Designing a minibinder for a DUF3574 domain-containing protein

The target is a DUF3574 domain-containing protein from Actinomycetes.

Target sequence: MLTRKTRSRIVASAAVLAVAAGTPQAYAALDGRPTPSSQAKSATVARGKPYINTRLYFGTGRPDGKPPVSDKQFLTFVDKHVTPKFPSGLTIQRGRGQWRDQDGRIGREGSYELSVLYPVSEARVHDADIEKIRSTYKRIFDQESVLRTDDNERADF

Starting binder sequence: SEDYELIAIAIDKKGKTYKLYAEKDEDADARKGYIVDKNGKEYPVAVDDDKNLYMLDDDDEIDPDDLEMFLIN

A model of the two together, with the target as the first chain:
């Protein structure tokens, strides 16, 4: 049986909540007193519950002059692979991706941003769901990547 | 083609039949393939591991939601 020292010492000392990285009291309280009292103030003003907002960015360009991913194809993919896993809803916005290639030329393609919100308590299950969504889209539509970003947010339904 | 295997027969709501061929790739989250009608016209597709079908051309001649799939073992 592994000793609890590795885990319990986090509970016993200043805790990771010393996320002092952005705190302005850097001069006097760098050693783990970042914002201990601000937790109470945050609790009194916060509306909603802790959620993760995951944004996925889907490119639509395909190689060798093949037709780009159409709106119908994308929405069918979302209906079958995304919506069933996130029944509380999602938002899709159309956009345009641009980048500079190795030769300095500007590449462009249509893109979709998809945003899902889910409780932090469900993050492990939805991480697996999201990774399967990314791999399946890449395989079906010949994409090298699907960008993922995660933000902690409070959400009120 | 030797890189593809017949995995299903698909039938639309009008009774028209298609053969579905897909890559021999058991570990993929999706496989590329094609369906072919009885006249030999091929339509490029992808199929995922739940057997959902994606038409990869932007001509809407075939609606995959109208197809019923019968797997071949």
């Amino acid at each position: 049986m592994l000793t609890r020292k590795t885990r319990s010492r986090i509970v016993a000392s200043a805790a990771v909540l010393a996320v002092a990285a952005g705190t302005p009291q850097a001069y006097a309280a760098l050693d783990g007193r970042p914002t201990p009292s601000s937790q109470a103030k945050s609790a009194t003003v916060a509306r909603g519950k802790p959620y993760i907002n995951t944004r996925l960015y889907f490119g639509t360009g395909r190689p060798d002059g093949k037709p780009p991913v159409s709106d119908k194809q994308f929405l069918t993919f979302v209906d079958k692979h995304v919506t069933p896993k996130f029944p509380s809803g999602l938002t899709i916005q159309r956009g345009r991706g641009q980048w500079r290639d190795q030769d300095g030329r500007i590449g462009r393609e249509g893109s979709y941003e998809l945003s899902v919100l889910y409780p932090v308590s469900e993050a492990r299950v939805h991480d697996a769901d999201i990774e399967k969504i990314r791999s399946t889209y890449k395989r079906i539509f010949d994409q090298e990547s699907v960008l993922r970003t995660d933000d902690n947010e409070r959400a009120d339904f | 083609s030797e890189d593809y295997e017949l995995i299903a027969i698909a039938i639309d709501k009008k009774g028209k039949t298609y053969k579905l061929y897909a890559e021999k790739d058991e570990d993929a989250d999706a496989r590329k393939g094609y369906i072919v009608d009885k006249n030999g016209k091929e339509y490029p597709v992808a199929v995922d591991d739940d057997k959902n079908l994606y038409m990869l051309d932007d001509d809407d001649e075939i609606d995959p939601d109208d197809l019923e799939m019968f797997l071949i073992n």

All structures and outcomes here are computed by a structural model, so they are plausible but untested by experiment.

1. What happens when the binder takes Asp29Gly and Lys32Tyr together? The modelled interaction gets weaker. In the parent sequence, loop residue Asp29 hydrogen-bonds to the target's Ser135 and rests against Thr136, while Lys32, on strand 3, touches Ile140 and forms a salt bridge with Asp142. The candidate has no reliable placement on the target. Both changes remove a charged side chain with a polar partner, so either could be responsible.

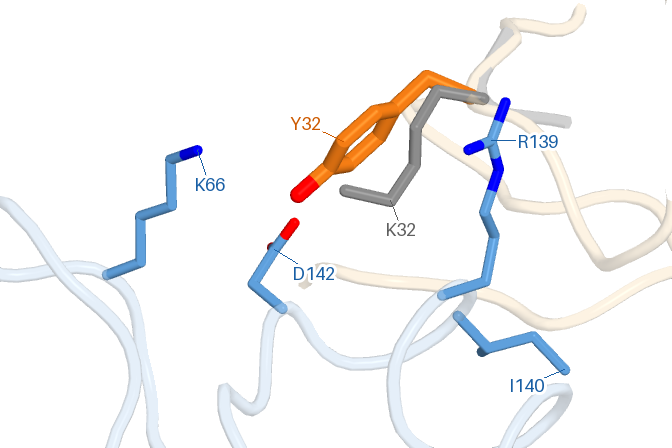
Lys32Tyr laid onto the parent's pose, with the old side chain gray, the new one orange and the target's Lys66, Arg139, Ile140 and Asp142 blue. These views use one predicted model apiece and draw its polar contacts as dashes; the text follows the consensus of the predictions, so the two can differ.

2. How does the binder fare with Ala30Thr and Asp65Gln? This pair weakens the modelled interaction and leaves the pose uncertain. Ala30, on strand 3, lies against the target's Ile140 and makes a backbone hydrogen bond to Arg139, whereas Asp65 only grazes Lys80. A branched threonine may crowd that close approach, though its effect cannot be separated from the lost charge at position 65.

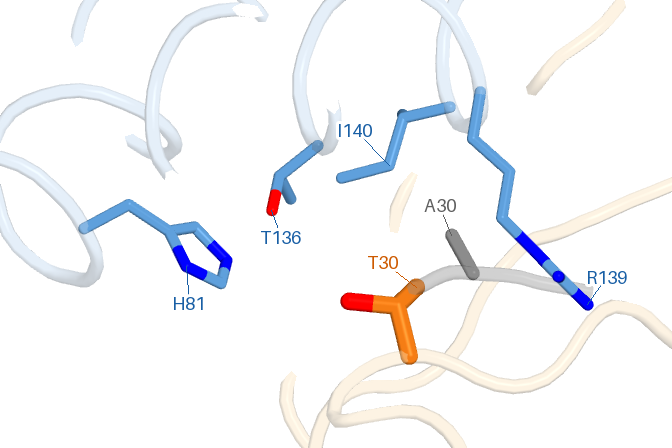
Ala30Thr beside the target's His81, Thr136, Arg139 and Ile140.

3. What does Ala46Val do on the binder's strand 4? The modelled interaction becomes weaker. Ala46 also sits against the target's Ile140, and with valine no dependable pose emerges. Valine suits strands and hydrophobic neighbors in general, so the likely problem is a lack of room for its extra methyl groups.

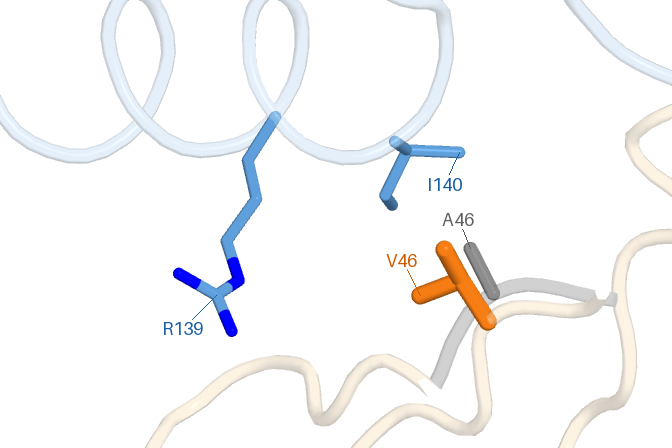
Ala46Val near the target's Arg139 and Ile140.

4. And what of Ala30Ile by itself? Again the modelled interaction is weaker, and the model cannot settle on a placement. Isoleucine is hydrophobic, like the target's Ile140, but much bulkier than alanine. It may hold the binder's backbone too far away to hydrogen-bond with Arg139.

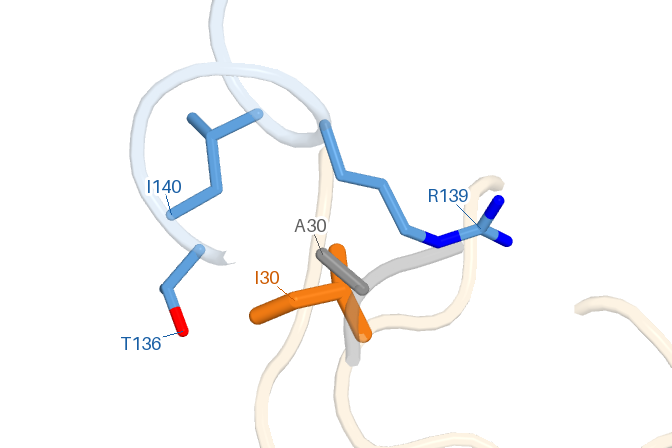
Ala30Ile with the target's Thr136, Arg139 and Ile140.

5. Does Asn52Asp on the binder's strand 5 make a difference? The modelled interaction stays about the same, and the parent sequence is kept. Asparagine leans on the target's Lys80, and aspartate preserves that contact while adding a salt bridge. The attraction may be offset by the cost of drawing water away from both charges.

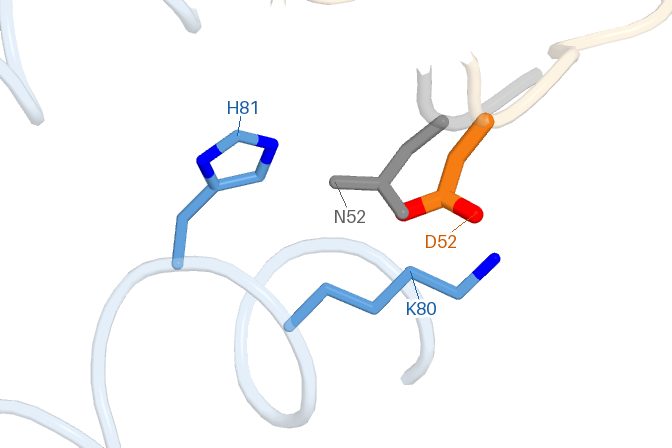
Asn52Asp next to the target's Lys80 and His81.

6. What follows from Tyr54Ala in the binder? The result is a weaker modelled interaction. From strand 5, Tyr54 covers the target's Thr76, Phe77, Ile140 and Phe141 and hydrogen-bonds to His81. Alanine is too short to fill this largely hydrophobic patch, which probably explains why the candidate has no trustworthy pose.

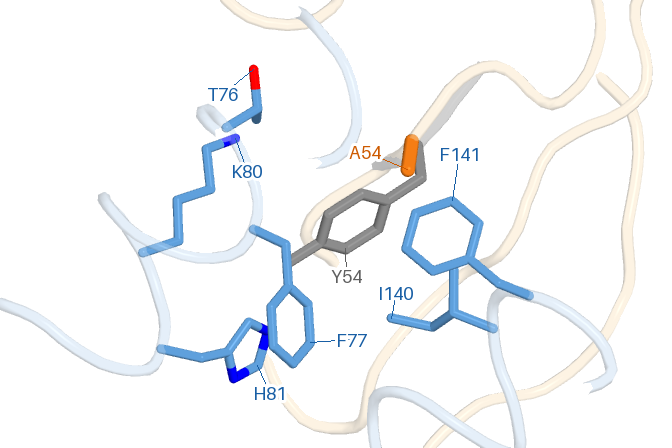
Tyr54Ala laid onto the parent's pose, among the target's Thr76, Phe77, Lys80, His81, Ile140 and Phe141.

7. What if the binder carries Asp29Glu and Tyr54Ser? The modelled interaction weakens, with no clear pose. Glutamate keeps the charge of Asp29 but adds length, which could disturb the hydrogen bond to the target's Ser135. Serine retains a hydroxyl but lacks the ring that covers Phe77 and Phe141. The alanine result suggests that losing the ring is enough, leaving the effect of Glu29 unknown.

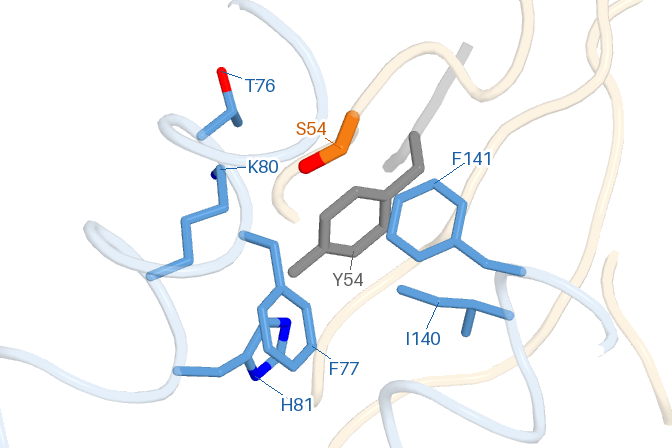
Tyr54Ser facing the target's Thr76, Phe77, Lys80, His81, Ile140 and Phe141.

8. How does Leu53Thr affect the binder? The modelled interaction is essentially unchanged, so the parent sequence stays. Leu53 only brushes the target's Lys80, and threonine has no consistent partner on the target. Neighboring side chains on a strand usually point in opposite directions, which may explain why this position matters so much less than Tyr54.

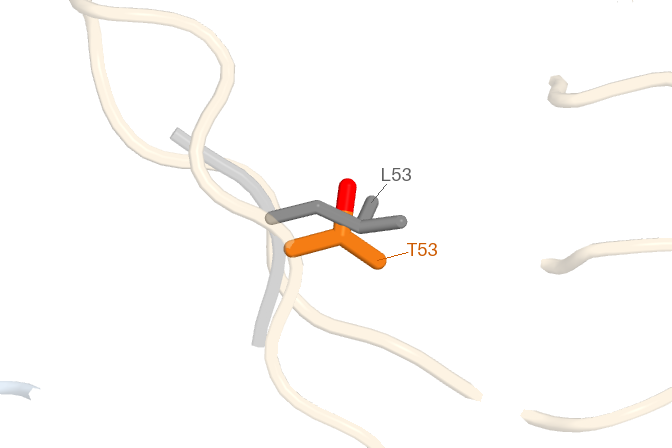
Leu53Thr, with no target residue close enough to be drawn.

9. What comes of Ala30Asp in the binder? The modelled interaction gets weaker, and the placement becomes unreliable. An acid might seem a natural partner for the target's Arg139, but Ala30 bonds to that residue through its backbone and packs against Ile140. Aspartate probably brings both unwanted bulk and charge to a tight, nonpolar spot.

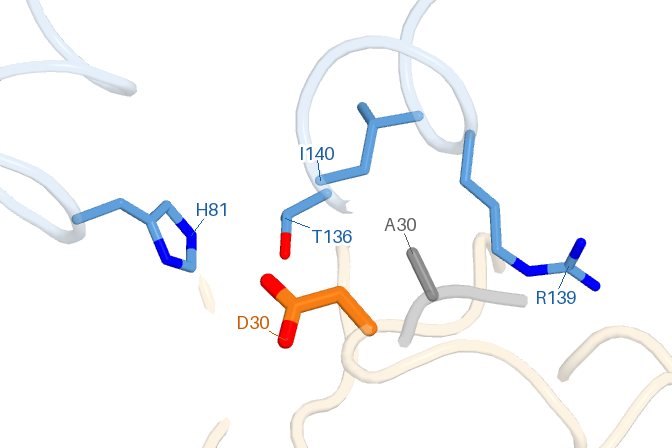
Ala30Asp near the target's His81, Thr136, Arg139 and Ile140.

10. What do Asn52Gln and Leu56Glu do to the binder together? The modelled interaction gets much stronger, and this candidate becomes the parent sequence. Position 52 moves from the target's Lys80 to Thr76. Loop residue 56 keeps its backbone hydrogen bond to Arg62 but trades contact with Phe141 for packing and a salt bridge with Lys66. The pose also shifts: the binder's Lys32 now hydrogen-bonds to the backbone of Arg139 and Ile140 instead of packing against Ile140, Tyr54 loses its bond to His81, and Asp57 replaces Asp58 against Pro67. An acid plausibly suits this basic target loop, but neither change can be credited alone.

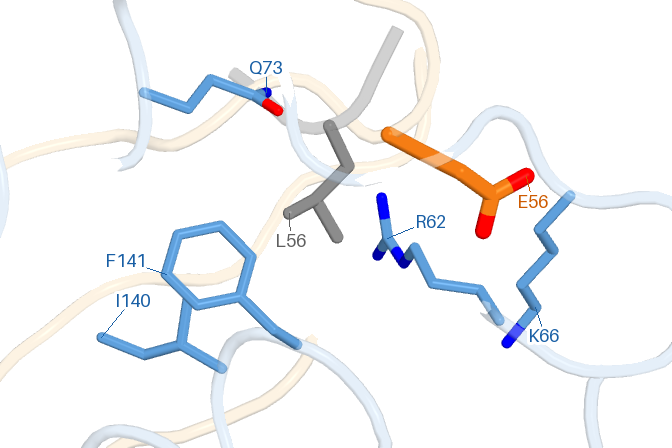
Leu56Glu with the target's Arg62, Lys66, Gln73, Ile140 and Phe141.

11. How does the new parent sequence respond to Ala30Val and Gln52Asp? Its modelled interaction weakens. Val30 touches the target's Thr136, Arg139 and Ile140 but loses the backbone hydrogen bond to Arg139, and the binder's neighboring Asp29 lets go of Ser135 and Thr136. Asp52 leaves Thr76 for a salt bridge with Lys80. Crowding at position 30 would fit the earlier candidates, although losing Gln52 may also contribute.

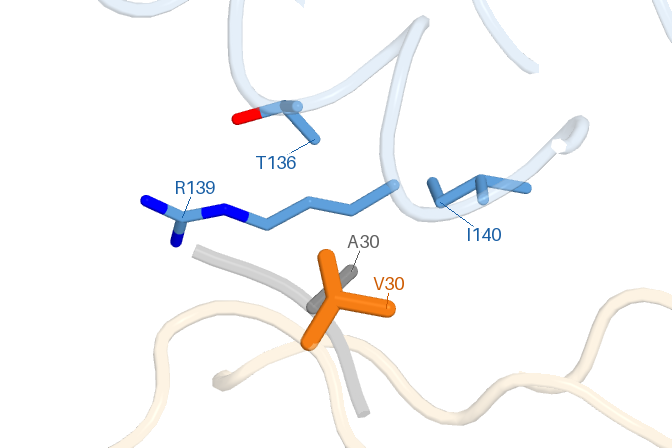
Ala30Val against the target's Thr136, Arg139 and Ile140.

12. What is the effect of Glu23Arg on the binder's strand 2? A weaker modelled interaction results. In the parent sequence, Glu23 forms a salt bridge with the target's Arg139, whereas arginine finds no lasting contact. Farther off, the binder's Asp58 loses a hydrogen bond to Ser70. The simplest reading is that reversing the charge removes a useful attraction.

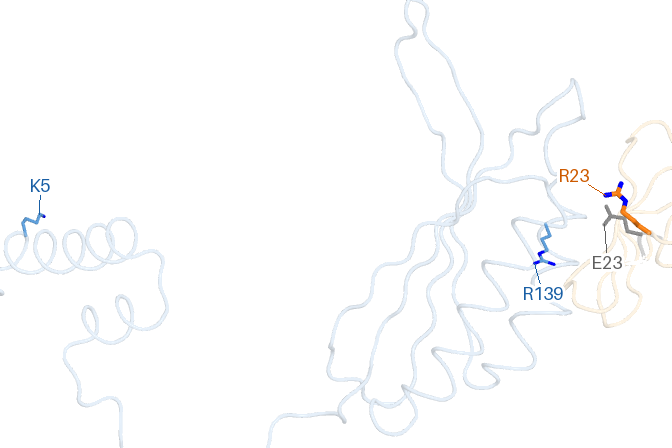
Glu23Arg with the target's Lys5 and Arg139.

13. Where do Glu23His and Gln52Glu leave the binder? The modelled interaction is much weaker. Histidine also gives up the salt bridge to the target's Arg139, while Glu52 stays against Thr76 and gains a salt bridge with Lys80. The new charge pair apparently does not replace the old one, but these contacts do not explain why the drop is so large.

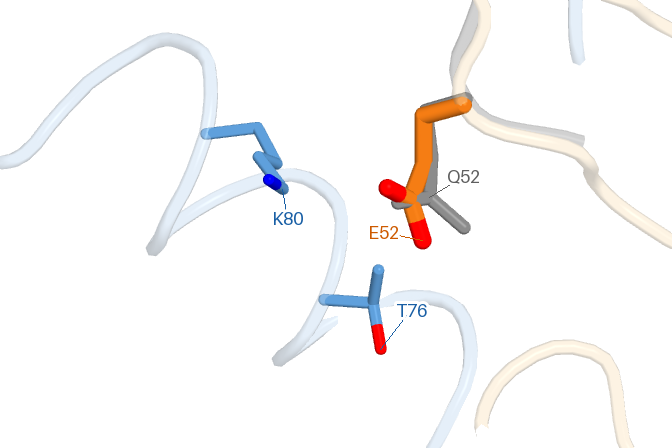
Gln52Glu beside the target's Thr76 and Lys80.

14. What does Ala28Leu do in the binder's loop before strand 3? It makes the modelled interaction stronger and is carried into the parent sequence. Ala28 has no stable target contact in the shifted pose, but leucine reaches the target's Arg139. The binder's Ala30 stops packing on that arginine, and Asp29 settles against Ser135. Arginine has a nonpolar stretch beneath its charged tip, which probably gives leucine a useful surface.

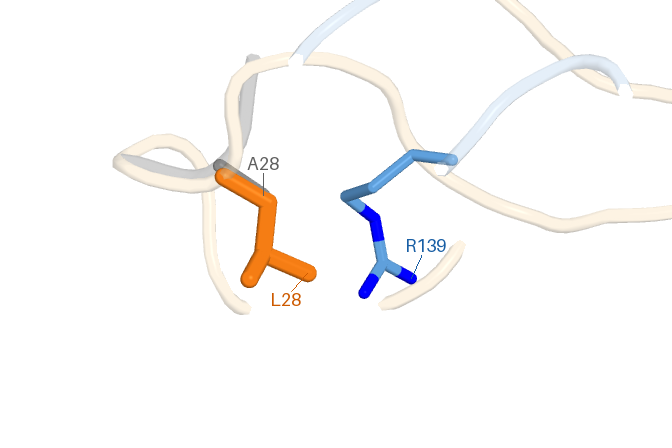
Ala28Leu alongside the target's Arg139.

15. How do Asp48Thr and Tyr54Leu play out in the binder? The modelled interaction gets far weaker, and no convincing pose remains. Asp48, on strand 4, touches and hydrogen-bonds to the target's His81, and threonine may not reproduce that geometry. Leucine is hydrophobic but lacks the broad, flat ring that Tyr54 lays across Thr76, Phe77, Ile140 and Phe141. Either loss, or both, could be the cause.

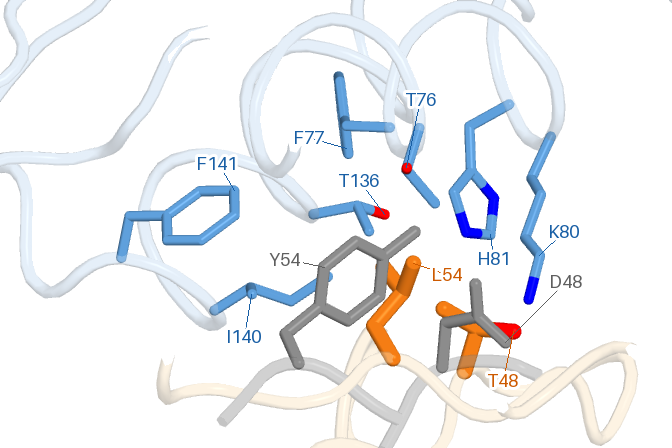
Tyr54Leu and Asp48Thr with the target's Thr76, Phe77, Lys80, His81, Thr136, Ile140 and Phe141.

16. What happens with Tyr54Trp in the binder? The modelled interaction grows stronger, and this candidate is the new parent sequence. Tryptophan meets the same target residues as tyrosine, Thr76, Phe77, Ile140 and Phe141, and its larger ring system probably covers them more fully. The tyrosine's bond to His81 is already absent, so giving up the hydroxyl may cost little. Elsewhere, the binder's Asp29 gains a salt bridge with Lys132, while Gln52 leaves Thr76 and Asp65 loses a salt bridge with Lys72.

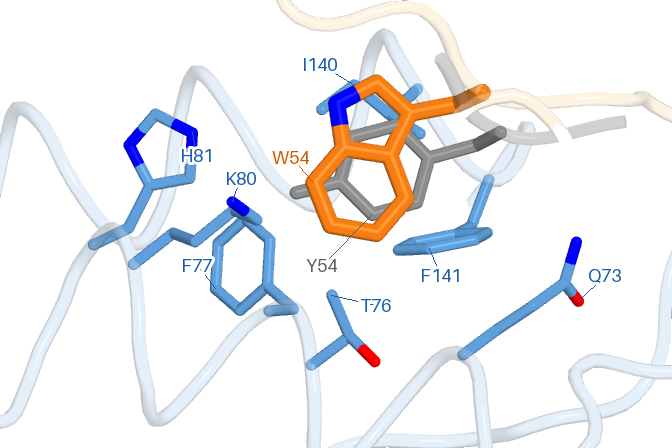
Tyr54Trp among the target's Gln73, Thr76, Phe77, Lys80, His81, Ile140 and Phe141.

17. And what about Met55Trp, next along the binder's strand 5? The modelled interaction becomes much weaker. Both residues meet the target only through a backbone hydrogen bond to Gln73, so the large ring adds no packing. The binder's Asp29 loses its salt bridge with Lys132, and Asp58 stops resting on Ser70 while gaining a hydrogen bond to Gln73. These small shifts do not clearly account for so large a loss.

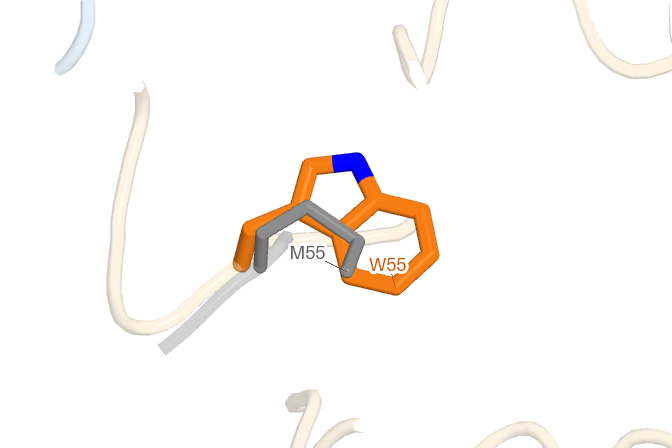
Met55Trp, with the old binder laid onto the new pose and no target residue close enough to be drawn.

The best design is candidate 16, which carries Ala28Leu, Asn52Gln, Tyr54Trp and Leu56Glu. Its pose is predicted with confidence, and its modelled interaction is much stronger than that of the starting binder.

Final binder sequence: SEDYELIAIAIDKKGKTYKLYAEKDEDLDARKGYIVDKNGKEYPVAVDDDKQLWMEDDDDEIDPDDLEMFLIN

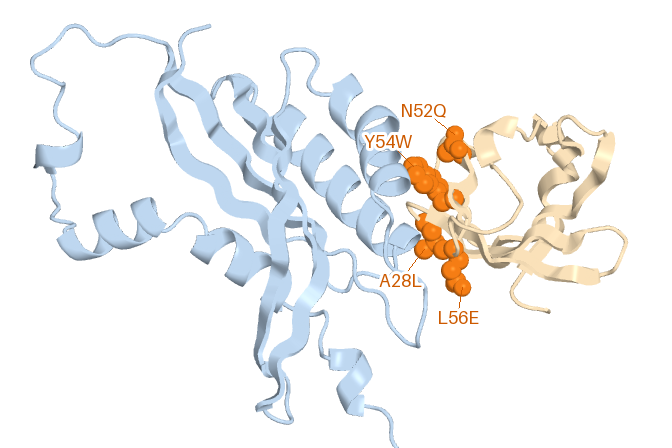
The final complex, with the target pale blue, the binder pale orange and the side chains that differ from the start as orange spheres.

What does this target want from a binder? The predictions favor a large aromatic side chain at binder position 54, with tryptophan the best tried, over the target's Thr76, Phe77, Ile140 and Phe141. They favor small alanines at positions 30 and 46 against Ile140, and a leucine at position 28 along Arg139. Backbone hydrogen bonds run from binder positions 30, 55 and 56 to the target's Arg139, Gln73 and Arg62, respectively.

Around this center, the favored design pairs the binder's Glu23 with Arg139, Asp29 and Asp49 with Lys132, Glu56 with Lys66, and Lys32 with Asp142. The binder's Asp48 hydrogen-bonds to His81, and its Gln52 now does so to Lys80. Of these side chains, only Glu23 is tested by replacing it alone.

The predictions argue against shrinking position 54, enlarging 30 or 46, removing the acid at 23, or putting tryptophan at 55. An extra salt bridge is no guarantee either, since no candidate that pairs an acid at position 52 with the target's Lys80 has a stronger modelled interaction than its parent sequence.